User: What is the target, and what is its binding site like? Here are the sequences.

Target: MAGFDPRRDAGAFAAFRYRFNRPRDLVAFCIATRDLLARHGTLEKCFLAGDGDGRGPIGPALERFVHAFLDADLREVFPRGRLSRGYRHLFPLPSAGGPCKRLHLFLRWVVRREPPDFGLWASVSPSRLLIPVDTHVENMSRAIGLTRRRSRTWRMVEEITRRLARIDPADPVKYDFALCHKRMSGDCRDRRDRVVCGPCGLRGVCRHWRGHRA

Starting binder: MRVDAILERFDEMVDEISEDADDDDRPYVEILRALVRYARRRPRDSSNDKDIENFIVNILLIISWLFFS

Computed backbone of the complex, before any changes:
């Protein structure tokens, strides 16, 4: 990444097409990353440069990290200065109010040291992370009372995470895997099911179980 | 810092992505596997190990975008 040259290396992406993205979006990502690595040395240092004393809420730090990529000089790829929809899609802004699942997932991977996470960013505390919310985490969280919100938003992400932090303030997102995988593994069908729900340790607080039992 | 452990966890992540991949995703899974092989073949010293870690961070950012939107 540090040695990326658009003219030499862009051909590697020539056949790339995925959803909203085209080869130029990957070239743009590589250019932005190369320039940030040249400026900061690592992406961890890039993140920390926008993170004040490292003790505040994660949202503002993520906002500035995302802006580092959105504000990169990409005129070689986007000569009129307007970023493609695909490139902007890579980098949702916390301030836009969406759940920003991919940013939280990325941070979880690089910050948390416990498997399956990588623990590559030692200078960021896991206590500051917000849980990446997908359909599985949302549905399970609503079922067991971690949220009453109906829309998958930044505020829902914060609410779920704050309630998990009451259990483990040092590592509030450690339950992400359990919440997501319980349905995927067949241990939760996201509905009342006597065979599956009978042995479930969460049935006492679960709205699927409690709502149908009498 | 244990680059071998990091690469092993990355292999596990790629295996999970591969199990869920459709035909449109398969060329990108093959690219991810090639990237791991490239990283494993690098000489092991403090400079190259740091470069491998940074490489994995960059790939994790791309993976979050491609496979977890």
């Amino acid at each position: 990444m540090a040695g990326f040259d658009p003219r030499r290396d862009a051909g590697a992406f020539a056949a790339f097409r995925y959803r909203f993205n085209r080869p130029r979006d990957l070239v743009a990502f590589c250019i932005a990353t190369r320039d940030l690595l040249a400026r900061h040395g690592t992406l961890e240092k890039c993140f920390l440069a926008g993170d004040g004393d490292g003790r505040g809420p994660i949202g503002p730090a993520l906002e500035r990290f995302v802006h580092a990529f959105l504000d990169a000089d990409l005129r070689e790829v986007f000569p009129r200065g307007r970023l493609s929809r695909g490139y902007r899609h890579l980098f949702p802004l916390p301030s836009a109010g969406g759940p920003c699942k991919r940013l939280h997932l990325f941070l979880r991977w690089v910050v948390r040291r416990e498997p399956p996470d990588f623990g590559l960013w030692a200078s960021v505390s896991p206590s500051r992370l917000l849980i990446p919310v997908d359909t599985h985490v949302e549905n399970m969280s609503r079922a067991i009372g971690l949220t009453r919100r109906r829309s998958r938003t930044w505020r829902m992400v914060e609410e779920i995470t704050r309630r998990l932090a009451r259990i483990d303030p040092a590592d509030p997102v450690k339950y992400d895997f359990a919440l997501c995988h319980k349905r995927m593994s067949g241990d939760c069908r996201d509905r009342r099911d006597r065979v599956v729900c009978g042995p479930c340790g969460l049935r006492g607080v679960c709205r699927h179980w409690r709502g149908h039992r009498a | 810092m244990r680059v071998d452990a990091i690469l092993e966890r990355f292999d596990e992540m790629v295996d999970e992505i591969s199990e869920d991949a459709d035909d449109d995703d398969r060329p990108y899974v093959e690219i991810l596997r090639a990237l791991v092989r490239y990283a494993r073949r690098r000489p092991r010293d403090s400079s190259n190990d740091k470069d491998i870690e940074n490489f994995i961070v960059n790939i994790l950012l791309i993976i979050s975008w491609l496979f977890f939107s």

Expert: It is a TIGR02757 family protein from the bacterial candidate phyla. The site combines helix residues such as F29, F69, F106 and W109 with loop residues such as Y18, F118 and L120, and the binder meets it mainly through helix 3. Every structure and outcome here is computed; none comes from measurement.

User: The binder's L66, in helix 3, rests on the target's F16 and Y18, and its F68, in the tail, on the target's L105 and W109. Is L66I with F68L a gain or a loss against the start?

Expert: Seemingly a large loss in predicted binding. No reliable pose emerges, so contacts cannot explain it. The mutations change side-chain branching and remove an aromatic ring, and either could matter.

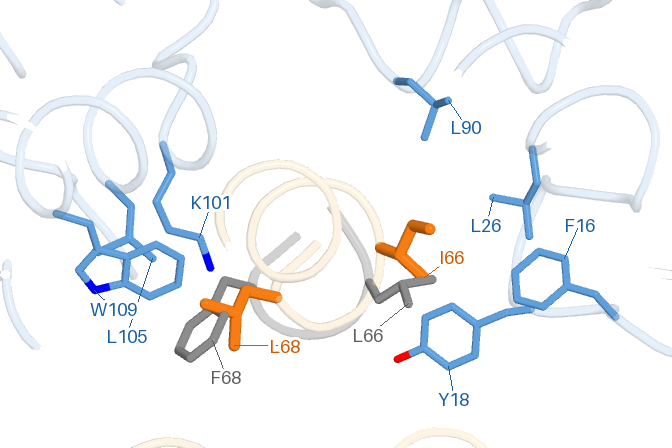
L66I and F68L near the target's F16, Y18, L105 and W109, with old side chains gray, new ones orange and target residues blue. Dashes in these pictures mark polar contacts in a single prediction; the discussion ignores those that don't recur across predictions.

User: Give me a call on D25E with F68Y: keep, cut or indifferent? D25, in helix 2, only grazes the target's Y18, while F68 lies against its L105 and W109.

Expert: Keep; predicted binding improves, making this the best design so far. Y68 retains both contacts and its backbone hydrogen-bonds to the target's K101, while E25 just brushes the target's R19. Keeping a ring probably preserves the packing, but neither mutation can be credited alone.

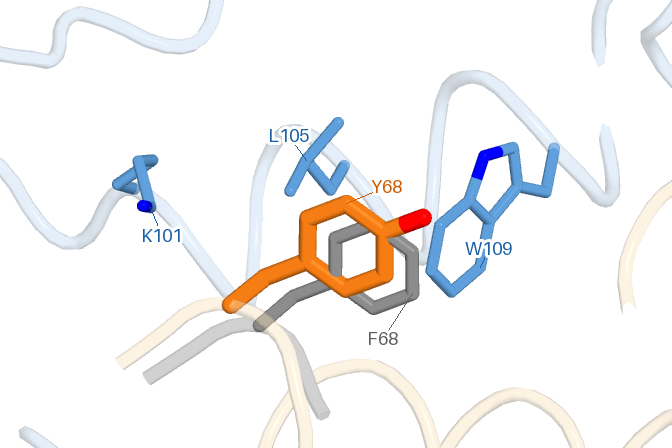
F68Y with the target's K101, L105 and W109.

User: D20, in helix 1, has no steady contact, and E53, in helix 3, skims the target's L120. Is D20E with E53K stronger or weaker than the best design so far?

Expert: Neither; it is predicted to bind about equally and is not kept. K53 settles against L120, E20 grazes the target's M184, and the bond to K101 goes. Charge at position 53 may matter little.

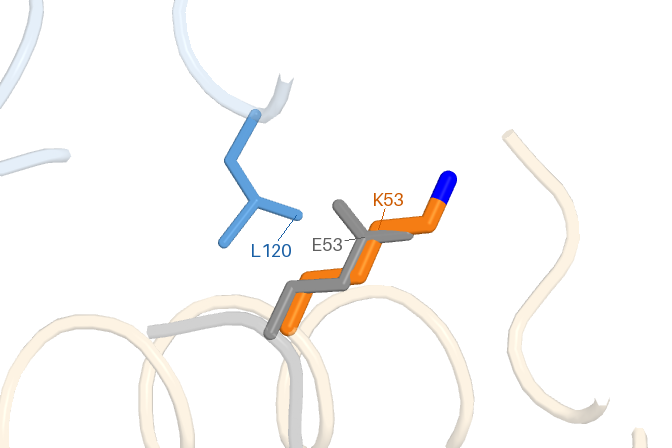
E53K beside the target's L120.

User: E25 brushes the target's R19, and W65, in helix 3, contacts the target's L90 and R102. Is E25Q with W65Y a gain or a loss?

Expert: Seemingly a wash in the predictions, so nothing carries forward. Y65 adds the target's Y18, H89 and N21, hydrogen-bonding to the last, while the binder's L66 stops packing against Y18. Extra contacts need not bring an advantage.

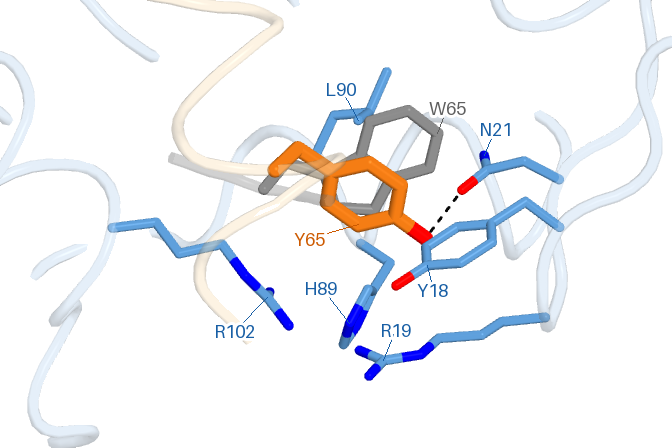
W65Y among the target's Y18, N21, H89, L90 and R102.

User: What is your call on I31R with W65V? I31, in helix 2, has no steady contact, and W65 sits against the target's L90 and R102.

Expert: Cut; predicted binding worsens sharply. V65 keeps both neighbours and gains a backbone hydrogen bond to R102, while R31 finds no steady partner. The contacts do not explain the drop, though a charge replacing isoleucine might disturb the binder's own packing.

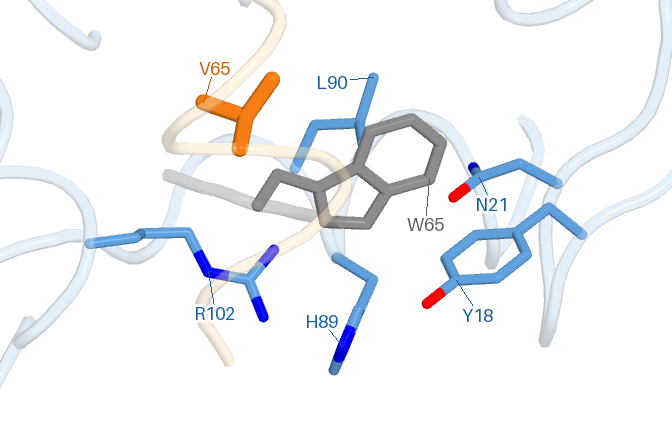
W65V with the target's Y18, L90 and R102.

User: Y28, in helix 2, leans on the target's F16, and E53 skims its L120. Does Y28F with E53H make a stronger or a weaker binder?

Expert: A weaker one, as modelled. H53 meets L120 and hydrogen-bonds to its backbone, but F28 has no lasting contact. The tyrosine hydroxyl may help hold helix 2 against that target loop.

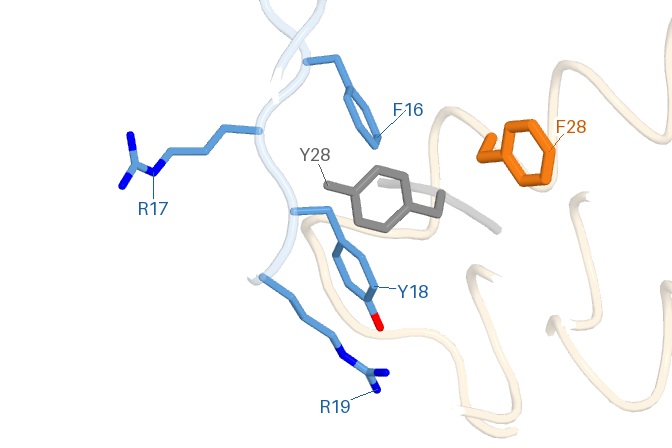
Y28F near the target's F16, R17, Y18 and R19.

User: R9, in helix 1, lies along the target's P115 and F118 and hydrogen-bonds to its D117 backbone. I62, in helix 3, touches the target's F29. Is R9Q with I62Q a gain or a loss?

Expert: Seemingly a large predicted loss. Q9 still bonds to the target's backbone, at P116 and D117, and Q62 still meets F29. Placing a polar amide against that ring may be costly, as may giving up arginine's length and charge.

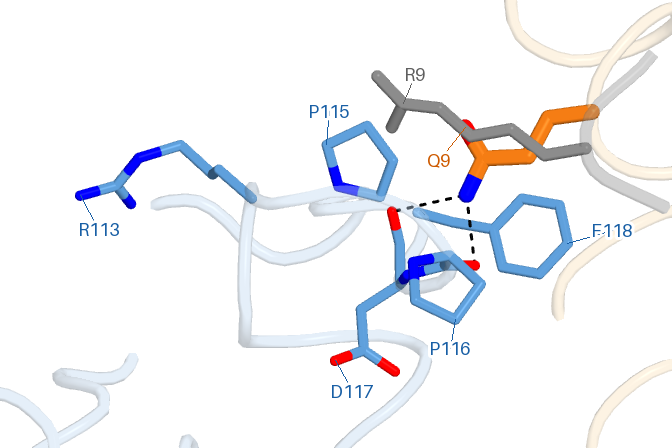
R9Q beside the target's P115, P116, D117 and F118.

User: Keep or cut R9S with L61M? R9 holds that same loop, and L61, in helix 3, nestles among the target's F29, F69 and F106.

Expert: Cut; predicted binding is far worse, with no dependable pose to inspect. Serine may be too short for the loop, and flexible methionine may fit the aromatic pocket less well.

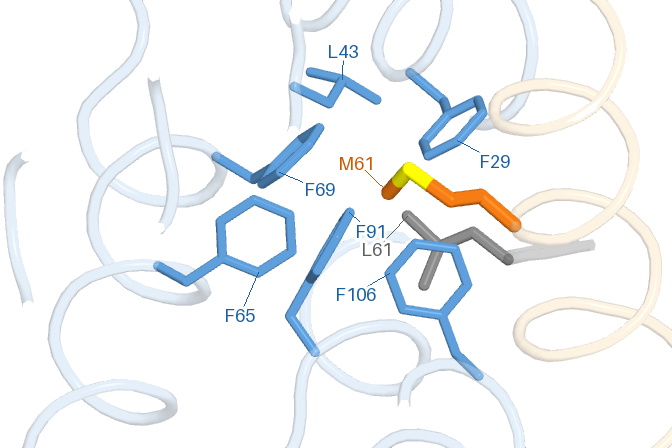
L61M among the target's F29, F69 and F106.

User: I31 has no steady contact. Y68 covers the target's L105 and W109, with a backbone bond to its K101. Is I31M with Y68I stronger or weaker?

Expert: Much weaker, by prediction. I68 touches the target's K101, R102, L105 and W109, its backbone now bonding to R102, and M31 stays out of steady contact. Isoleucine may replace a flat ring poorly, though the mutation at 31 could also be responsible.

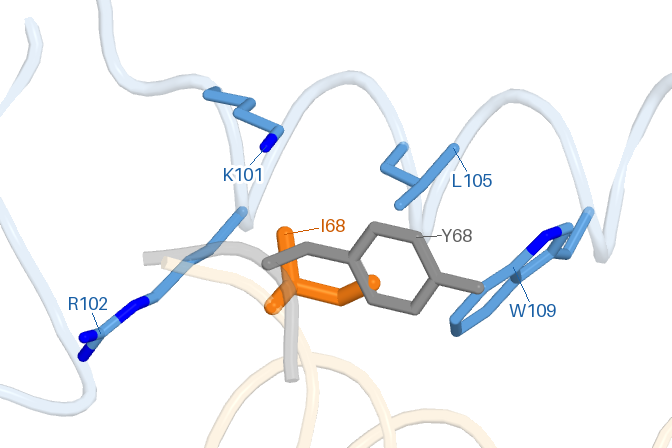
Y68I with the target's K101, R102, L105 and W109.

User: E25 brushes the target's R19, and L61 sits between its F29, F69 and F106. Is E25K with L61I a gain or a loss?

Expert: Seemingly a loss in computed binding. I61 no longer reaches F69, and K25 drifts out of contact. Isoleucine branches nearer the backbone and probably fills the pocket less deeply, while lysine may be unwelcome near R19.

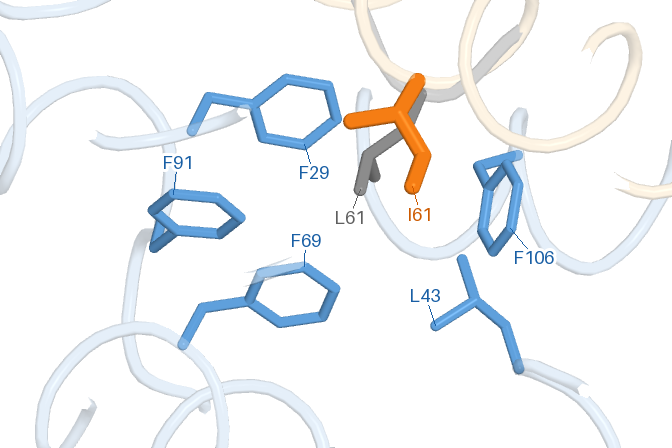
L61I with the target's F29, F69 and F106.

User: What is the call on I31N with L60Q? I31 lacks a steady partner, while L60, in helix 3, meets the target's F106, W109 and F118.

Expert: Cut; binding is expected to be far worse, and no trustworthy pose results. Burying glutamine among aromatic rings would plausibly cost it hydrogen bonds to water, and asparagine could also unsettle helix 2.

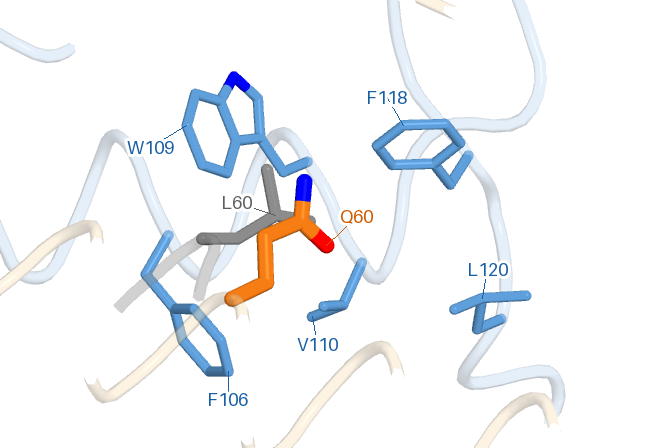
L60Q among the target's F106, W109 and F118.

User: D22, in a binder loop, makes no steady contact, and L61 occupies the target's F29, F69 and F106 pocket. Is D22Q with L61V stronger or weaker?

Expert: A far weaker binder in the predictions. Q22 remains out of steady contact, and V61, like isoleucine, misses F69. This supports the inference that the pocket needs leucine's reach.

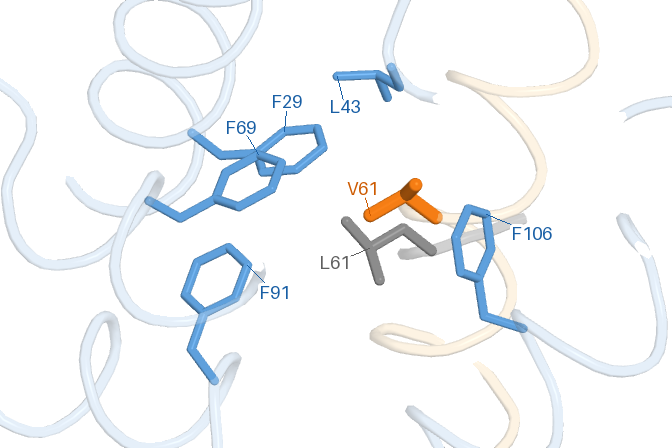
L61V with the target's F29, F69 and F106.

User: F10, in helix 1, rests on the target's F118, and I62 on its F29. Is F10L with I62L a gain or a loss?

Expert: Seemingly a large predicted gain, and this becomes the best design so far. Both leucines keep the old partners. The binder's I6 now meets F118, its R2 bonds to the target's G119 backbone, and its Y68 backbone switches from the target's K101 to R102. The helices may seat better, as leucine suits a helix well, but the mutations' shares are unknown.

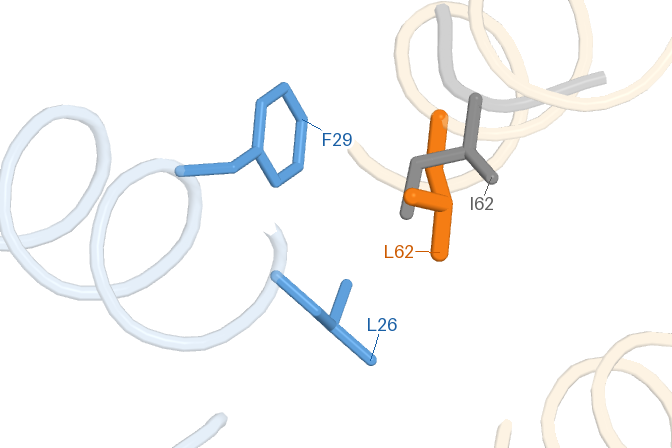
I62L beside the target's L26 and F29.

User: Give me a call on R9V with N54L. R9 now bonds to the target's P116 and D117 backbone and lies against P116 and F118. N54, in helix 3, touches the target's T42.

Expert: Cut; modelled binding falls steeply. L54 still meets T42, but V9 retains only F118, and the binder's I6 leaves the target's L120. Valine's side chain cannot hydrogen-bond, which probably loosens helix 1 from the loop.

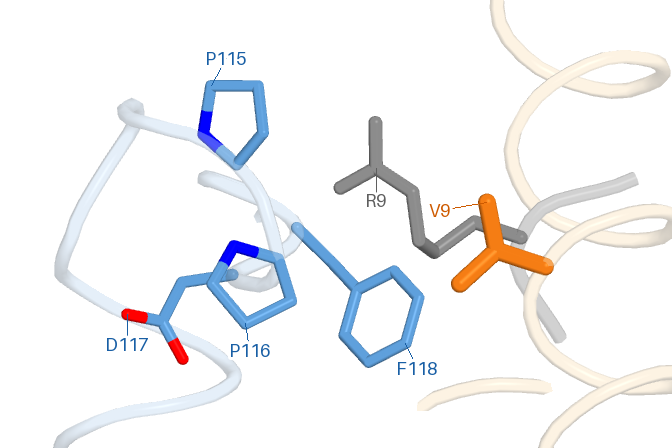
R9V near the target's P116, D117 and F118.

User: L61 fills the target's F29, F69 and F106 pocket, and I63, also in helix 3, touches the target's W109. Is L61Y with I63F stronger or weaker?

Expert: Weaker, as computed. F63 stays on W109, while Y61 trades F69 for the target's F91 and L103 and bonds to its L90 backbone. The pose shifts, pulling the binder's L10 off the target's F118. The added bulk probably displaces the binder.

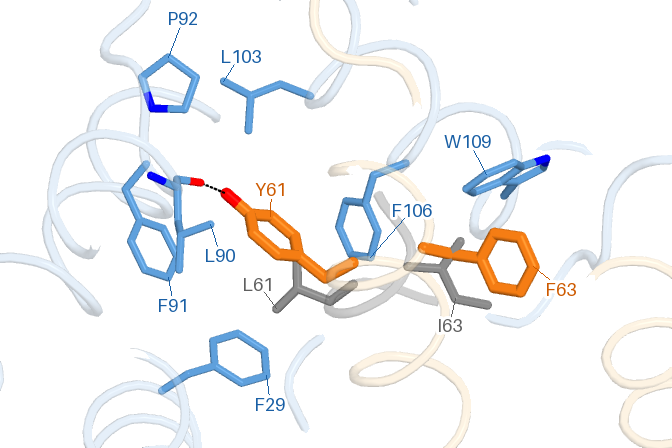
L61Y and I63F with the target's F29, L90, F91, F106 and W109.

User: V57, in helix 3, contacts the target's L43, F106, V110, L120 and W121. W65 now meets the target's F29, L90 and F91, with a backbone bond to R102. Is V57A with W65V a gain or a loss?

Expert: Seemingly a predicted gain, giving the best design so far. A57 only grazes its neighbours, and V65 gives up F91, but the binder's N58 and L61 now reach L43. Smaller side chains may let helix 3 settle closer. The earlier drop with W65V may therefore reflect I31R or the different background.

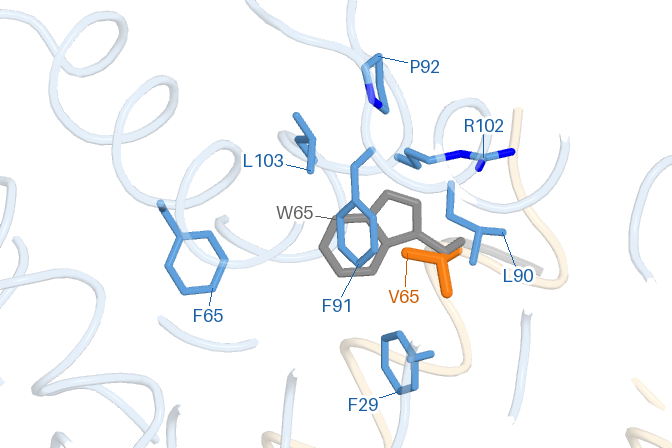
W65V with the target's F29, L90, F91 and R102.

User: Keep or cut V65Y with Y68A? V65 touches the target's F29 and L90, Y68 covers its L105 and W109, and both backbones bond to its R102.

Expert: Cut; predicted binding worsens. Y65 swaps F29 for the target's L26 and loses the R102 bond. A68 keeps its bond but leaves L105 and W109. Since tyrosine at 65 was tolerated earlier, the missing ring at 68 is the likelier cause.

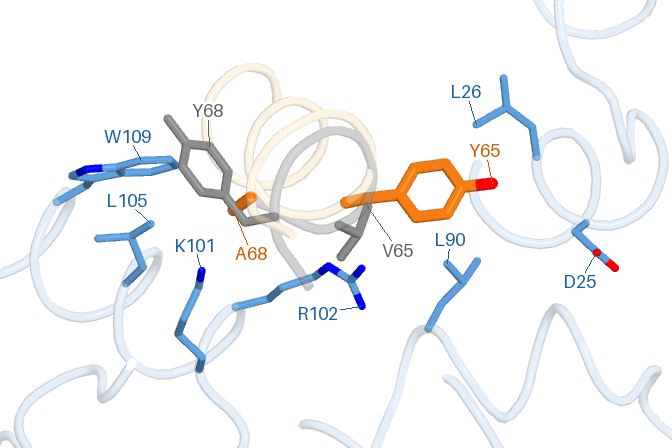
V65Y and Y68A with the target's L26, L90, R102, L105 and W109.

User: Which design is best overall?

Expert: The one carrying F10L, D25E, V57A, I62L, W65V and F68Y. It is predicted to bind far better than the start, with a confidently modelled interface.

Its sequence is: MRVDAILERLDEMVDEISEDADDDERPYVEILRALVRYARRRPRDSSNDKDIENFIANILLLISVLFYS

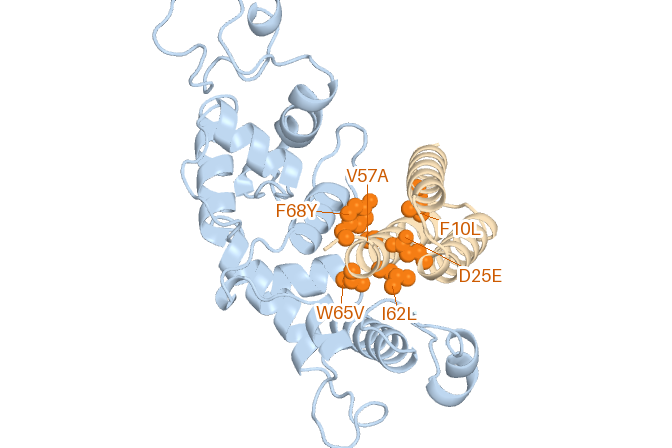
The final complex, with the target pale blue, the binder pale orange and side chains that differ from the start as orange spheres.

User: So what does this target want from a binder?

Expert: The predictions favor a hydrophobic helix 3 whose side chains fit precisely. The binder's L60 faces the target's F106, W109 and F118, its L61 reaches the target's F69, and its L62 covers the target's F29. Small residues at 57 and 65 work together, and the tail seems to need an aromatic ring at 68 over the target's L105 and W109.

In helix 1, the predictions favor arginine at 9, bonding to the target's loop backbone, with I6, L10 and M13 around the target's F118. In helix 2, E25 and Y28 hold the target's Y18, and I31 ends up against its F13.

They argue against polar residues at 60 or 62 and against replacing the binder's R9, Y28, I31 or L61. Because the mutations all come in pairs, each of these single-position preferences remains an inference.